# Side-chain requirements for a minibinder against a fungal inosine triphosphate pyrophosphatase

A protein surface that mixes aromatic and aliphatic side chains with exposed loop backbone poses a double problem: a binder must cover the nonpolar groups while compensating the polar ones for the water they lose. The site considered here, on inosine triphosphate pyrophosphatase from *Batrachochytrium dendrobatidis*, is such a surface, and the binder is a helical protein of 66 residues. All structures and binding effects are model predictions, which experiments might not reproduce.

Target sequence: MQSVVFVTGNANKLREVQDIVGNALPMLTCHQLDLPELQGTTQTVSIHKAKTAAAILKTPVLIEDTSLGFVALNGLPGPYIKWFMESVGHVGLNAMLHGFDDKSAFALCTFAYCEPGHDPILFEGRTDGLIVHPRGPAGFGWDPIFQPCGFTTTYAEMDKDLKNSISHRYKALALVKEFFQSKSDLALHS

Starting binder: SFYERFLSMSKKEKRSVVSAFKLMRKLEEEHGQDFEEQYTTNLGDADDNAATYAAVLATEAEFDAE

A model of the two together, with the target as the first chain:
């Protein structure tokens, strides 16, 4: 089985991926790269990052991109949520919606798998919710301000197993697991 | 469309959108990128986004003239 490098410097993302995929992904390792944050749709950004990382590392890679869109703001911050969090934090993100009653938001996760010299494969997951005043433990990005639809708790307040059954990242990773299981089955029967 | 929604927003709502776009421009400039180009060509409906961006800039100029 070929090893796959998860390109991340975020320990929380790595733990979440490991918890969700378990042993379905053979020999998952991680490596941090300083890749440029491109503008565009999540898909366009993920494709470019995956191709670049695979070319640099000369091995199959997995890239994760996260966006958080505010409906009242036409989907901003979107893929730029990391810059917004670093600049204005939880309080500032809530302040962006002060003028609006509509606090609806959507979290989007995109994984990109790329083998060197091949086109990337994308896996997407989406969870709708509300932006609320921060609740629950800090330490995982914007989790304290995102309350998924159908729940009264933020991602930060949720039990880990519950979050990892309904999150945008779980939904994307479910597709990743199916891909690698299917890929392994084909290799066994070839 | 978001353009039509923006035109119908209250002054308070429009200030929130203008502030978000100003912050976006600042952050993209700090990272060496052009928010106007990306927003008007790459994020959703290009025609609607171009009309929206123009309207937000005009509204920003009106607020600055106050």
């Amino acid at each position: 089985m070929q090893s796959v490098v998860f390109v991340t410097g975020n320990a929380n993302k790595l733990r979440e991926v490991q918890d969700i995929v378990g042993n379905a992904l053979p020999m998952l390792t991680c490596h941090q790269l300083d890749l440029p944050e491109l503008q565009g749709t999540t898909q366009t950004v993920s494709i470019h990052k995956a191709k670049t990382a695979a070319a640099i590392l000369k091995t199959p890679v997995l890239i994760e991109d996260t966006s958080l869109g505010f409906v009242a703001l036409n989907g901003l911050p979107g893929p730029y949520i990391k810059w917004f969090m670093e600049s204005v934090g939880h309080v500032g993100l809530n302040a962006m919606l002060h003028g609006f009653d509509d606090k609806s938001a959507f979290a989007l996760c995109t994984f990109a798998y790329c083998e060197p010299g091949h086109d990337p494969i994308l896996f997407e997951g989406r969870t709708d919710g509300l932006i609320v005043h921060p609740r629950g433990p800090a330490g995982f990005g914007w989790d304290p301000i995102f309350q998924p639809c159908g729940f009264t708790t933020t991602y930060a307040e949720m039990d880990k197993d519950l979050k990892n059954s309904i999150s945008h990242r779980y939904k994307a990773l479910a597709l990743v697991k199916e891909f690698f299981q299917s890929k392994s089955d084909l290799a066994l029967h070839s | 469309s978001f353009y039509e929604r923006f035109l119908s927003m209250s002054k308070k709502e429009k200030r929130s959108v203008v502030s978000a776009f100003k912050l976006m421009r600042k952050l993209e400039e700090e990272h060496g990128q052009d928010f106007e180009e990306q927003y008007t060509t790459n994020l959703g409906d290009a025609d609607d986004n171009a009309a929206t961006y123009a309207a937000v800039l005009a509204t920003e100029a009106e607020f600055d003239a106050e």

Each mutant is compared with the parent sequence, meaning the best design up to that point. Mutations always refer to the binder.

## Helix 3 and the approach from helix 2

The first mutant combines Q38W and N42E in helix 3, and predicted affinity is essentially unchanged. The glutamine lies against target Q39 and hydrogen-bonds to the G40 backbone, whereas the tryptophan rests on target T42, L76, P79 and Y80. Binder position 42 trades target G40 for a hydrogen bond to T44. New packing may simply offset the lost contacts, and neither mutation is retained.

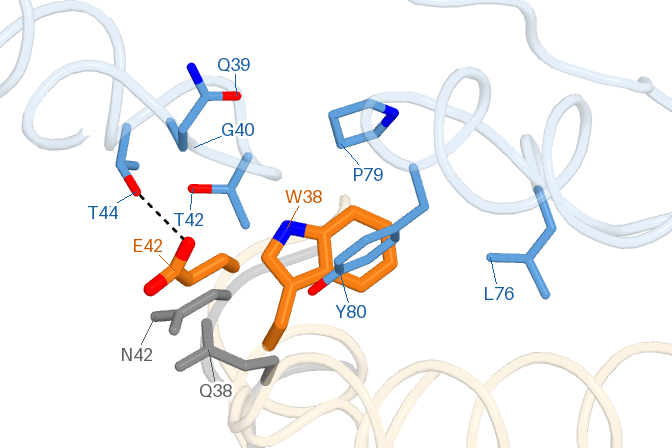
Q38W and N42E near target Q39, G40, T44 and Y80, with old side chains in gray, new ones in orange and target residues in blue. Each close-up shows one of several predicted models, with close polar atoms joined by dashes; a bond that most other predictions lack is treated as absent in the text.

E4K in helix 1, H31Q in helix 2 and Q33H in the following loop also leave predicted affinity about level. Binder position 4 has no persistent partner, and either residue at 31 meets target W83. The new histidine replaces a hydrogen bond to target Q39 with one to the E37 backbone, plausibly an even exchange. The starting sequence remains the parent.

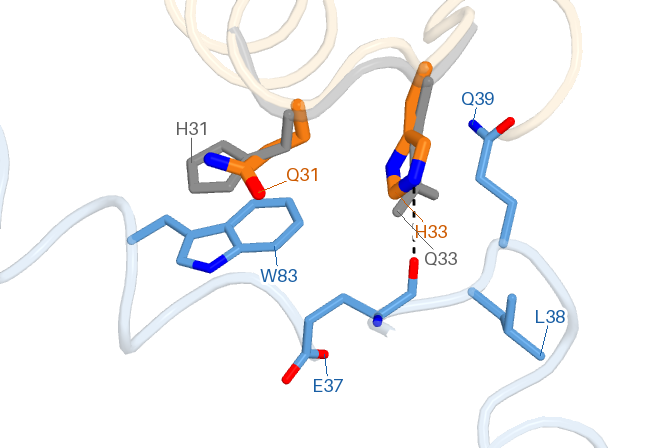
Q33H and H31Q beside target E37, L38, Q39 and W83.

Combining Y3F in helix 1 with E29A and H31Q in helix 2 is computed to be neutral. Binder positions 3 and 29 make no lasting contact before or after, and Q31 still touches target W83. Binder Y39 and N49 lose their hydrogen bonds to target N74, which suggests that these contribute little. The mutations are set aside.

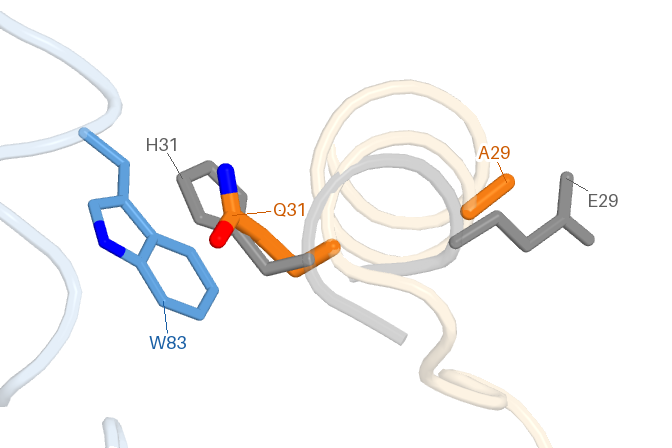
H31Q and E29A, shown with target W83.

M24A in helix 2, together with Q33H and Q38W, is expected to enhance affinity, and this mutant becomes the parent sequence. The methionine covers target L76, Y80 and F84, while alanine only grazes F84. Binder W38 now reaches target L76, P79 and Y80 while preserving the G40 backbone hydrogen bond. Binder H33 bonds to the target E37 backbone and lies against L38, Q39, Y80 and W83. Since neither ring brings a gain in its earlier combination, the two may cooperate, or alanine may make room for them; the contributions cannot be separated here.

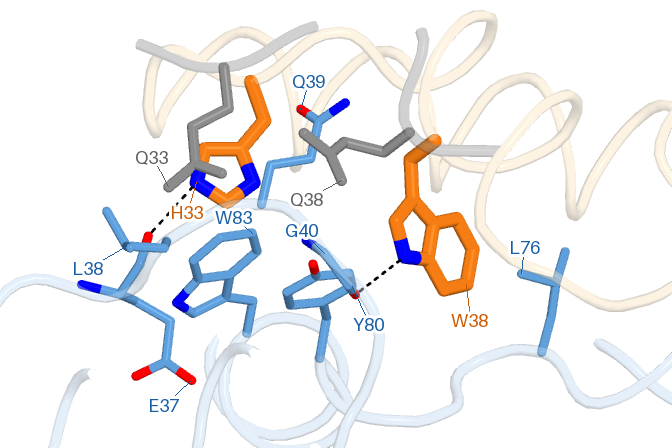
Q38W and Q33H among target E37, Q39, G40, L76, Y80 and W83.

With H31Q and the reversion W38Q, predicted affinity falls sharply, so the parent stands. Glutamine at 38 keeps the hydrogen bond to target G40 but abandons L76, P79 and Y80. Binder position 31 loses a hydrogen bond to target W83, and binder H33 leaves target Y80 and W83. Because H31Q is tolerated in other mutants, loss of the broad indole ring is the likelier cause, particularly with binder M24 no longer covering that patch.

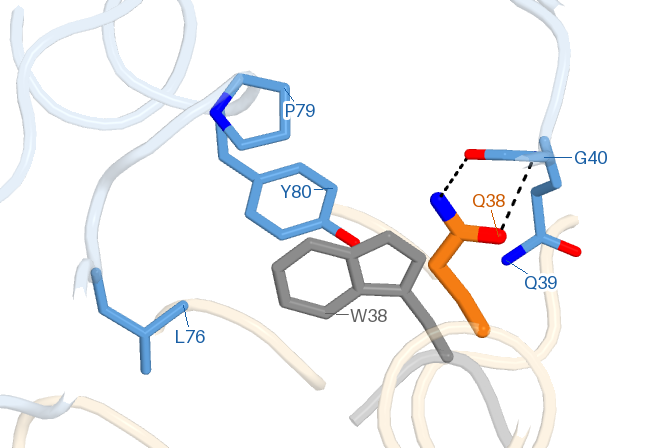
W38Q with target Q39, G40, L76, P79 and Y80.

The pair H33G and N42S is computed to be unfavorable and is not kept. Serine maintains the contact with target G40, but glycine gives up the hydrogen bond to the target E37 backbone and all the histidine's packing. That loss, perhaps with added loop flexibility, probably accounts for the result.

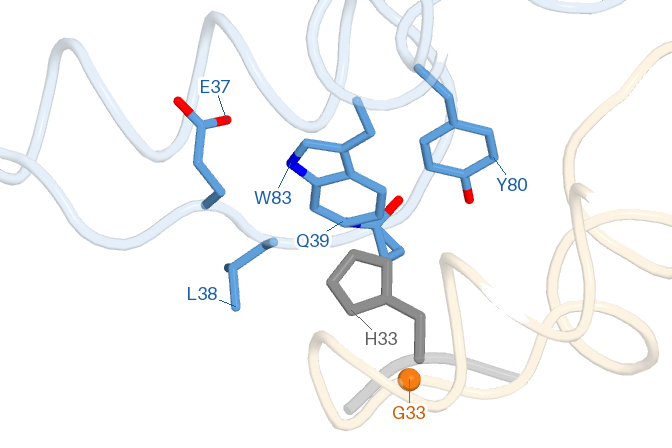
H33G opposite target E37, L38, Q39, Y80 and W83.

## Helix 1 and the connecting loops

F2R in helix 1 and L43G in the loop after helix 3 are expected to reduce affinity greatly. In the parent sequence, which is retained, F2 rests on target L73 and N74, and binder L43 only brushes N74. The mutant cannot be placed reliably on the target, so there are no new contacts to interpret. Replacing a packed ring with a charged side chain is a possible cause.

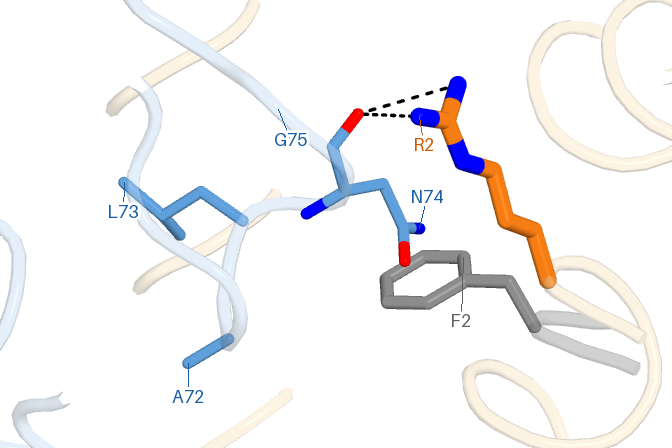
F2R alongside target A72, L73, N74 and G75.

Predicted affinity decreases steeply with the single loop mutation H33M, which is discarded. Methionine still reaches target Y80 and W83, but loses L38, Q39 and the E37 backbone hydrogen bond; the bond from binder H31 to target W83 also disappears. Nonpolar bulk appears insufficient here, where an imidazole offers both a flat face and a hydrogen-bond donor.

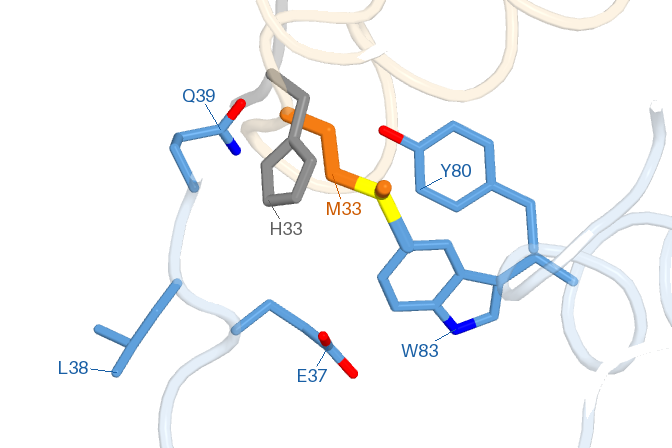
H33M with target E37, L38, Q39, Y80 and W83.

M9I, in the loop before helix 2, is computed to be strongly unfavorable, and methionine stays. Both side chains touch target F100, so that contact does not explain the size of the effect. Binder K12, however, loses target H98 and G99, suggesting that the β-branched isoleucine disturbs how the start of helix 2 sits.

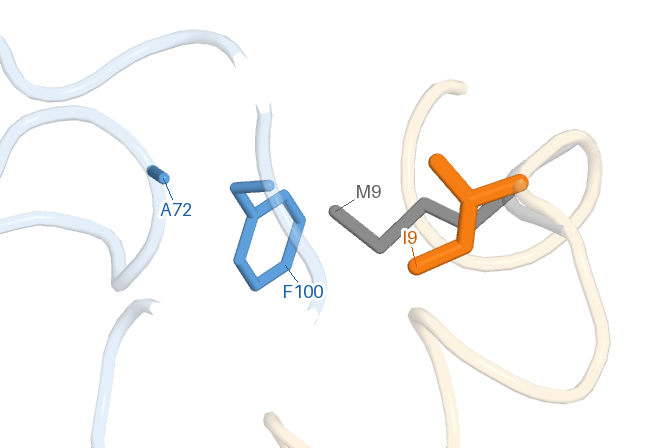
M9I near target A72 and F100.

With F2Y alone, predicted affinity rises slightly, and the mutation enters the parent sequence. Tyrosine preserves the packing against target L73 and N74, extends it to A72 and hydrogen-bonds to the A72 backbone. A salt bridge also appears between binder R5 and target D102. The hydroxyl seems to add a polar anchor without sacrificing the fit of the ring.

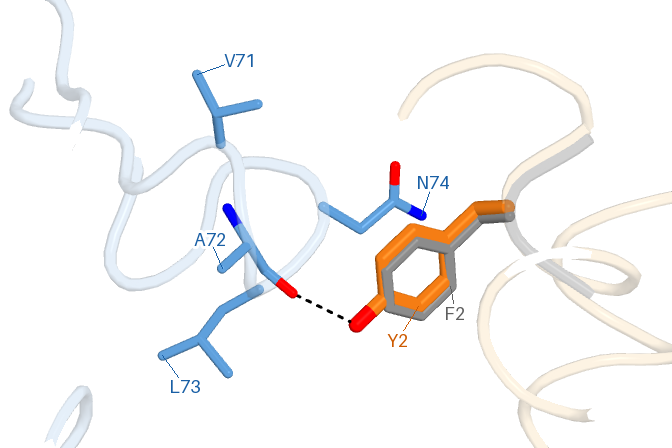
F2Y beside target V71, A72, L73 and N74.

A mutant carrying Y2R with the helix 2 mutations E28Y and E30K is expected to reduce affinity and is dropped. Arginine retains only target N74, and the salt bridge from binder R5 is lost. Tyrosine at 28 adds target W83 to the existing Y80 contact, while binder position 30 remains uninvolved. As with F2R, removal of the ring at position 2 is a plausible cause, though it is not isolated.

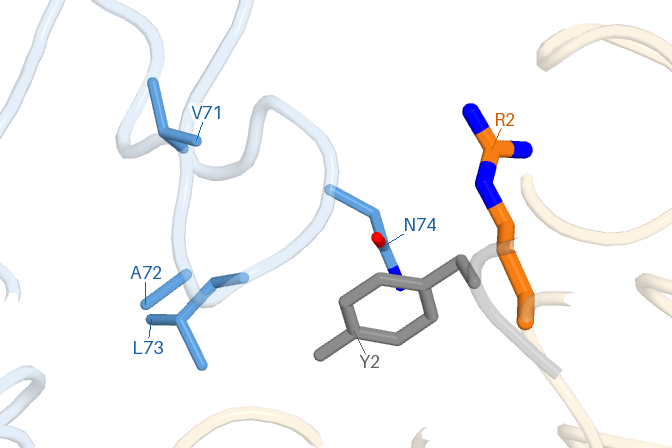
Y2R with target V71, A72, L73 and N74.

## Around the target's aromatic patch and adjoining loops

Introducing A24M and E28Y in helix 2 makes no appreciable difference to predicted affinity, and the parent is unchanged. Where alanine skims target F84, methionine engages L76, P77 and F84, and the tyrosine again spans Y80 and W83. These gains may be cancelled by the loss of the salt bridge to target D102 and of hydrogen bonds to W83 and the E37 backbone. Alanine at 24 therefore does not appear essential for accommodating binder H33 and W38.

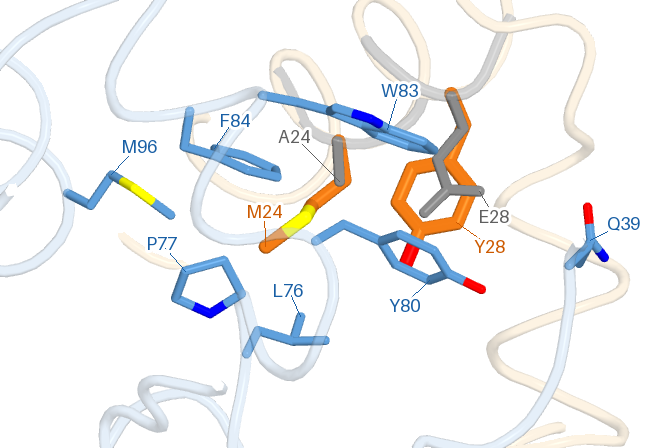
E28Y and A24M among target L76, P77, Y80, W83 and F84.

Predicted affinity likewise holds steady with H31Q, N42S and L43N, none of which is carried forward. Glutamine keeps the packing against target W83 without the hydrogen bond, and serine shifts from target G40 to T41. Asparagine replaces the leucine's glancing contacts with a hydrogen bond to the target N74 backbone. Binder H33 loses its bond to target E37, so that bond alone is unlikely to explain the preference for histidine.

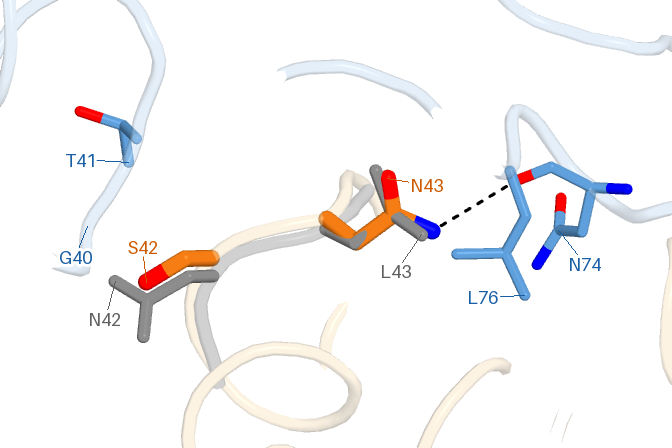
N42S and L43N near target G40, T41, N74 and L76.

When E28Y is paired with L43G, predicted affinity increases slightly, and both join the parent sequence. Tyrosine covers target Y80 and W83, where glutamate meets only Y80, and glycine forfeits only marginal contacts with N74 and L76. Binder A24 settles against target F84, although binder W38 loses target L76. Aromatic packing may supply the gain, but the other E28Y mutants show none, so its value may depend on context. Tolerance of glycine here also points toward F2R as the main liability in the earlier pairing.

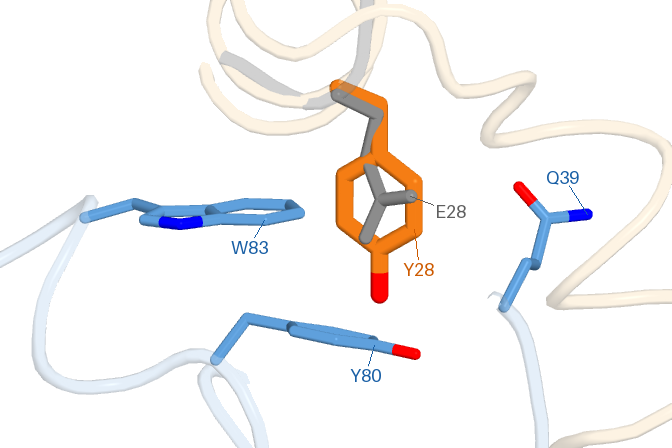
E28Y facing target Q39, Y80 and W83.

The combination of Y2L, W38M and the helix 4 mutation N49Q is computed to be highly unfavorable and is not adopted. Leucine keeps target N74 but loses L73 and A72, including the backbone hydrogen bond. Methionine holds target Q39, G40 and Y80 but loses P79 and the bond to G40, and glutamine at 49 reduces a hydrogen bond with target N74 to a faint touch. Losing both rings probably matters most, although no mutation is tested separately.

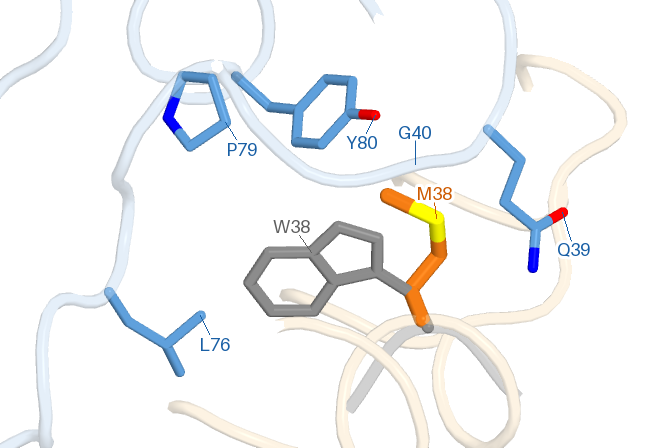
W38M with target Q39, G40, L76, P79 and Y80.

## The interface as a whole

The best design carries F2Y, M24A, E28Y, Q33H, Q38W and L43G, and its predicted affinity is far above that of the starting binder.

Final sequence: SYYERFLSMSKKEKRSVVSAFKLARKLYEEHGHDFEEWYTTNGGDADDNAATYAAVLATEAEFDAE

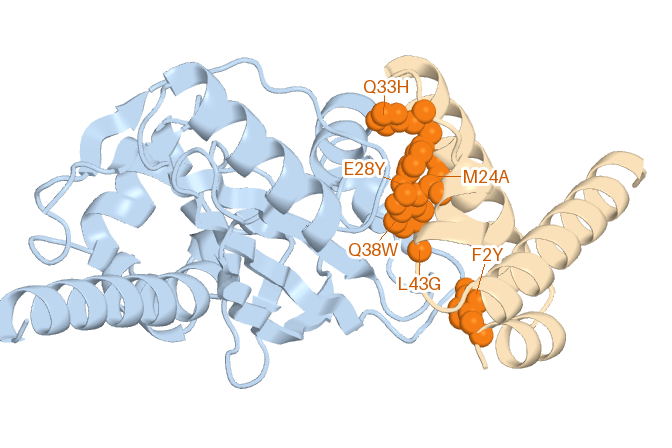
The final complex, with the target in pale blue, the binder in pale orange and side chains that differ from the start as orange spheres.

In the confidently modelled complex, helix 2 forms the spine of the interface. Binder E13, S16 and V17 meet target F100, with S16 also bonding to the target G99 backbone. Binder A20, F21, L23 and L27 cover nonpolar surface that includes target L73, L76, W83 and F84. None of these positions is varied, so their preferences remain untested.

Around this spine, the predictions favor rings that both pack and hydrogen-bond to the target backbone: tyrosine at binder position 2 for target A72, histidine at 33 for target E37 and tryptophan at 38 for target G40. They also favor methionine over isoleucine at 9 and, modestly, tyrosine at 28 together with glycine at 43. Binder positions 24, 31 and 42 appear more permissive. The predictions argue against glycine or methionine at 33, and against combinations that replace the ring at 2 or 38 with an open-chain side chain, even a hydrophobic one.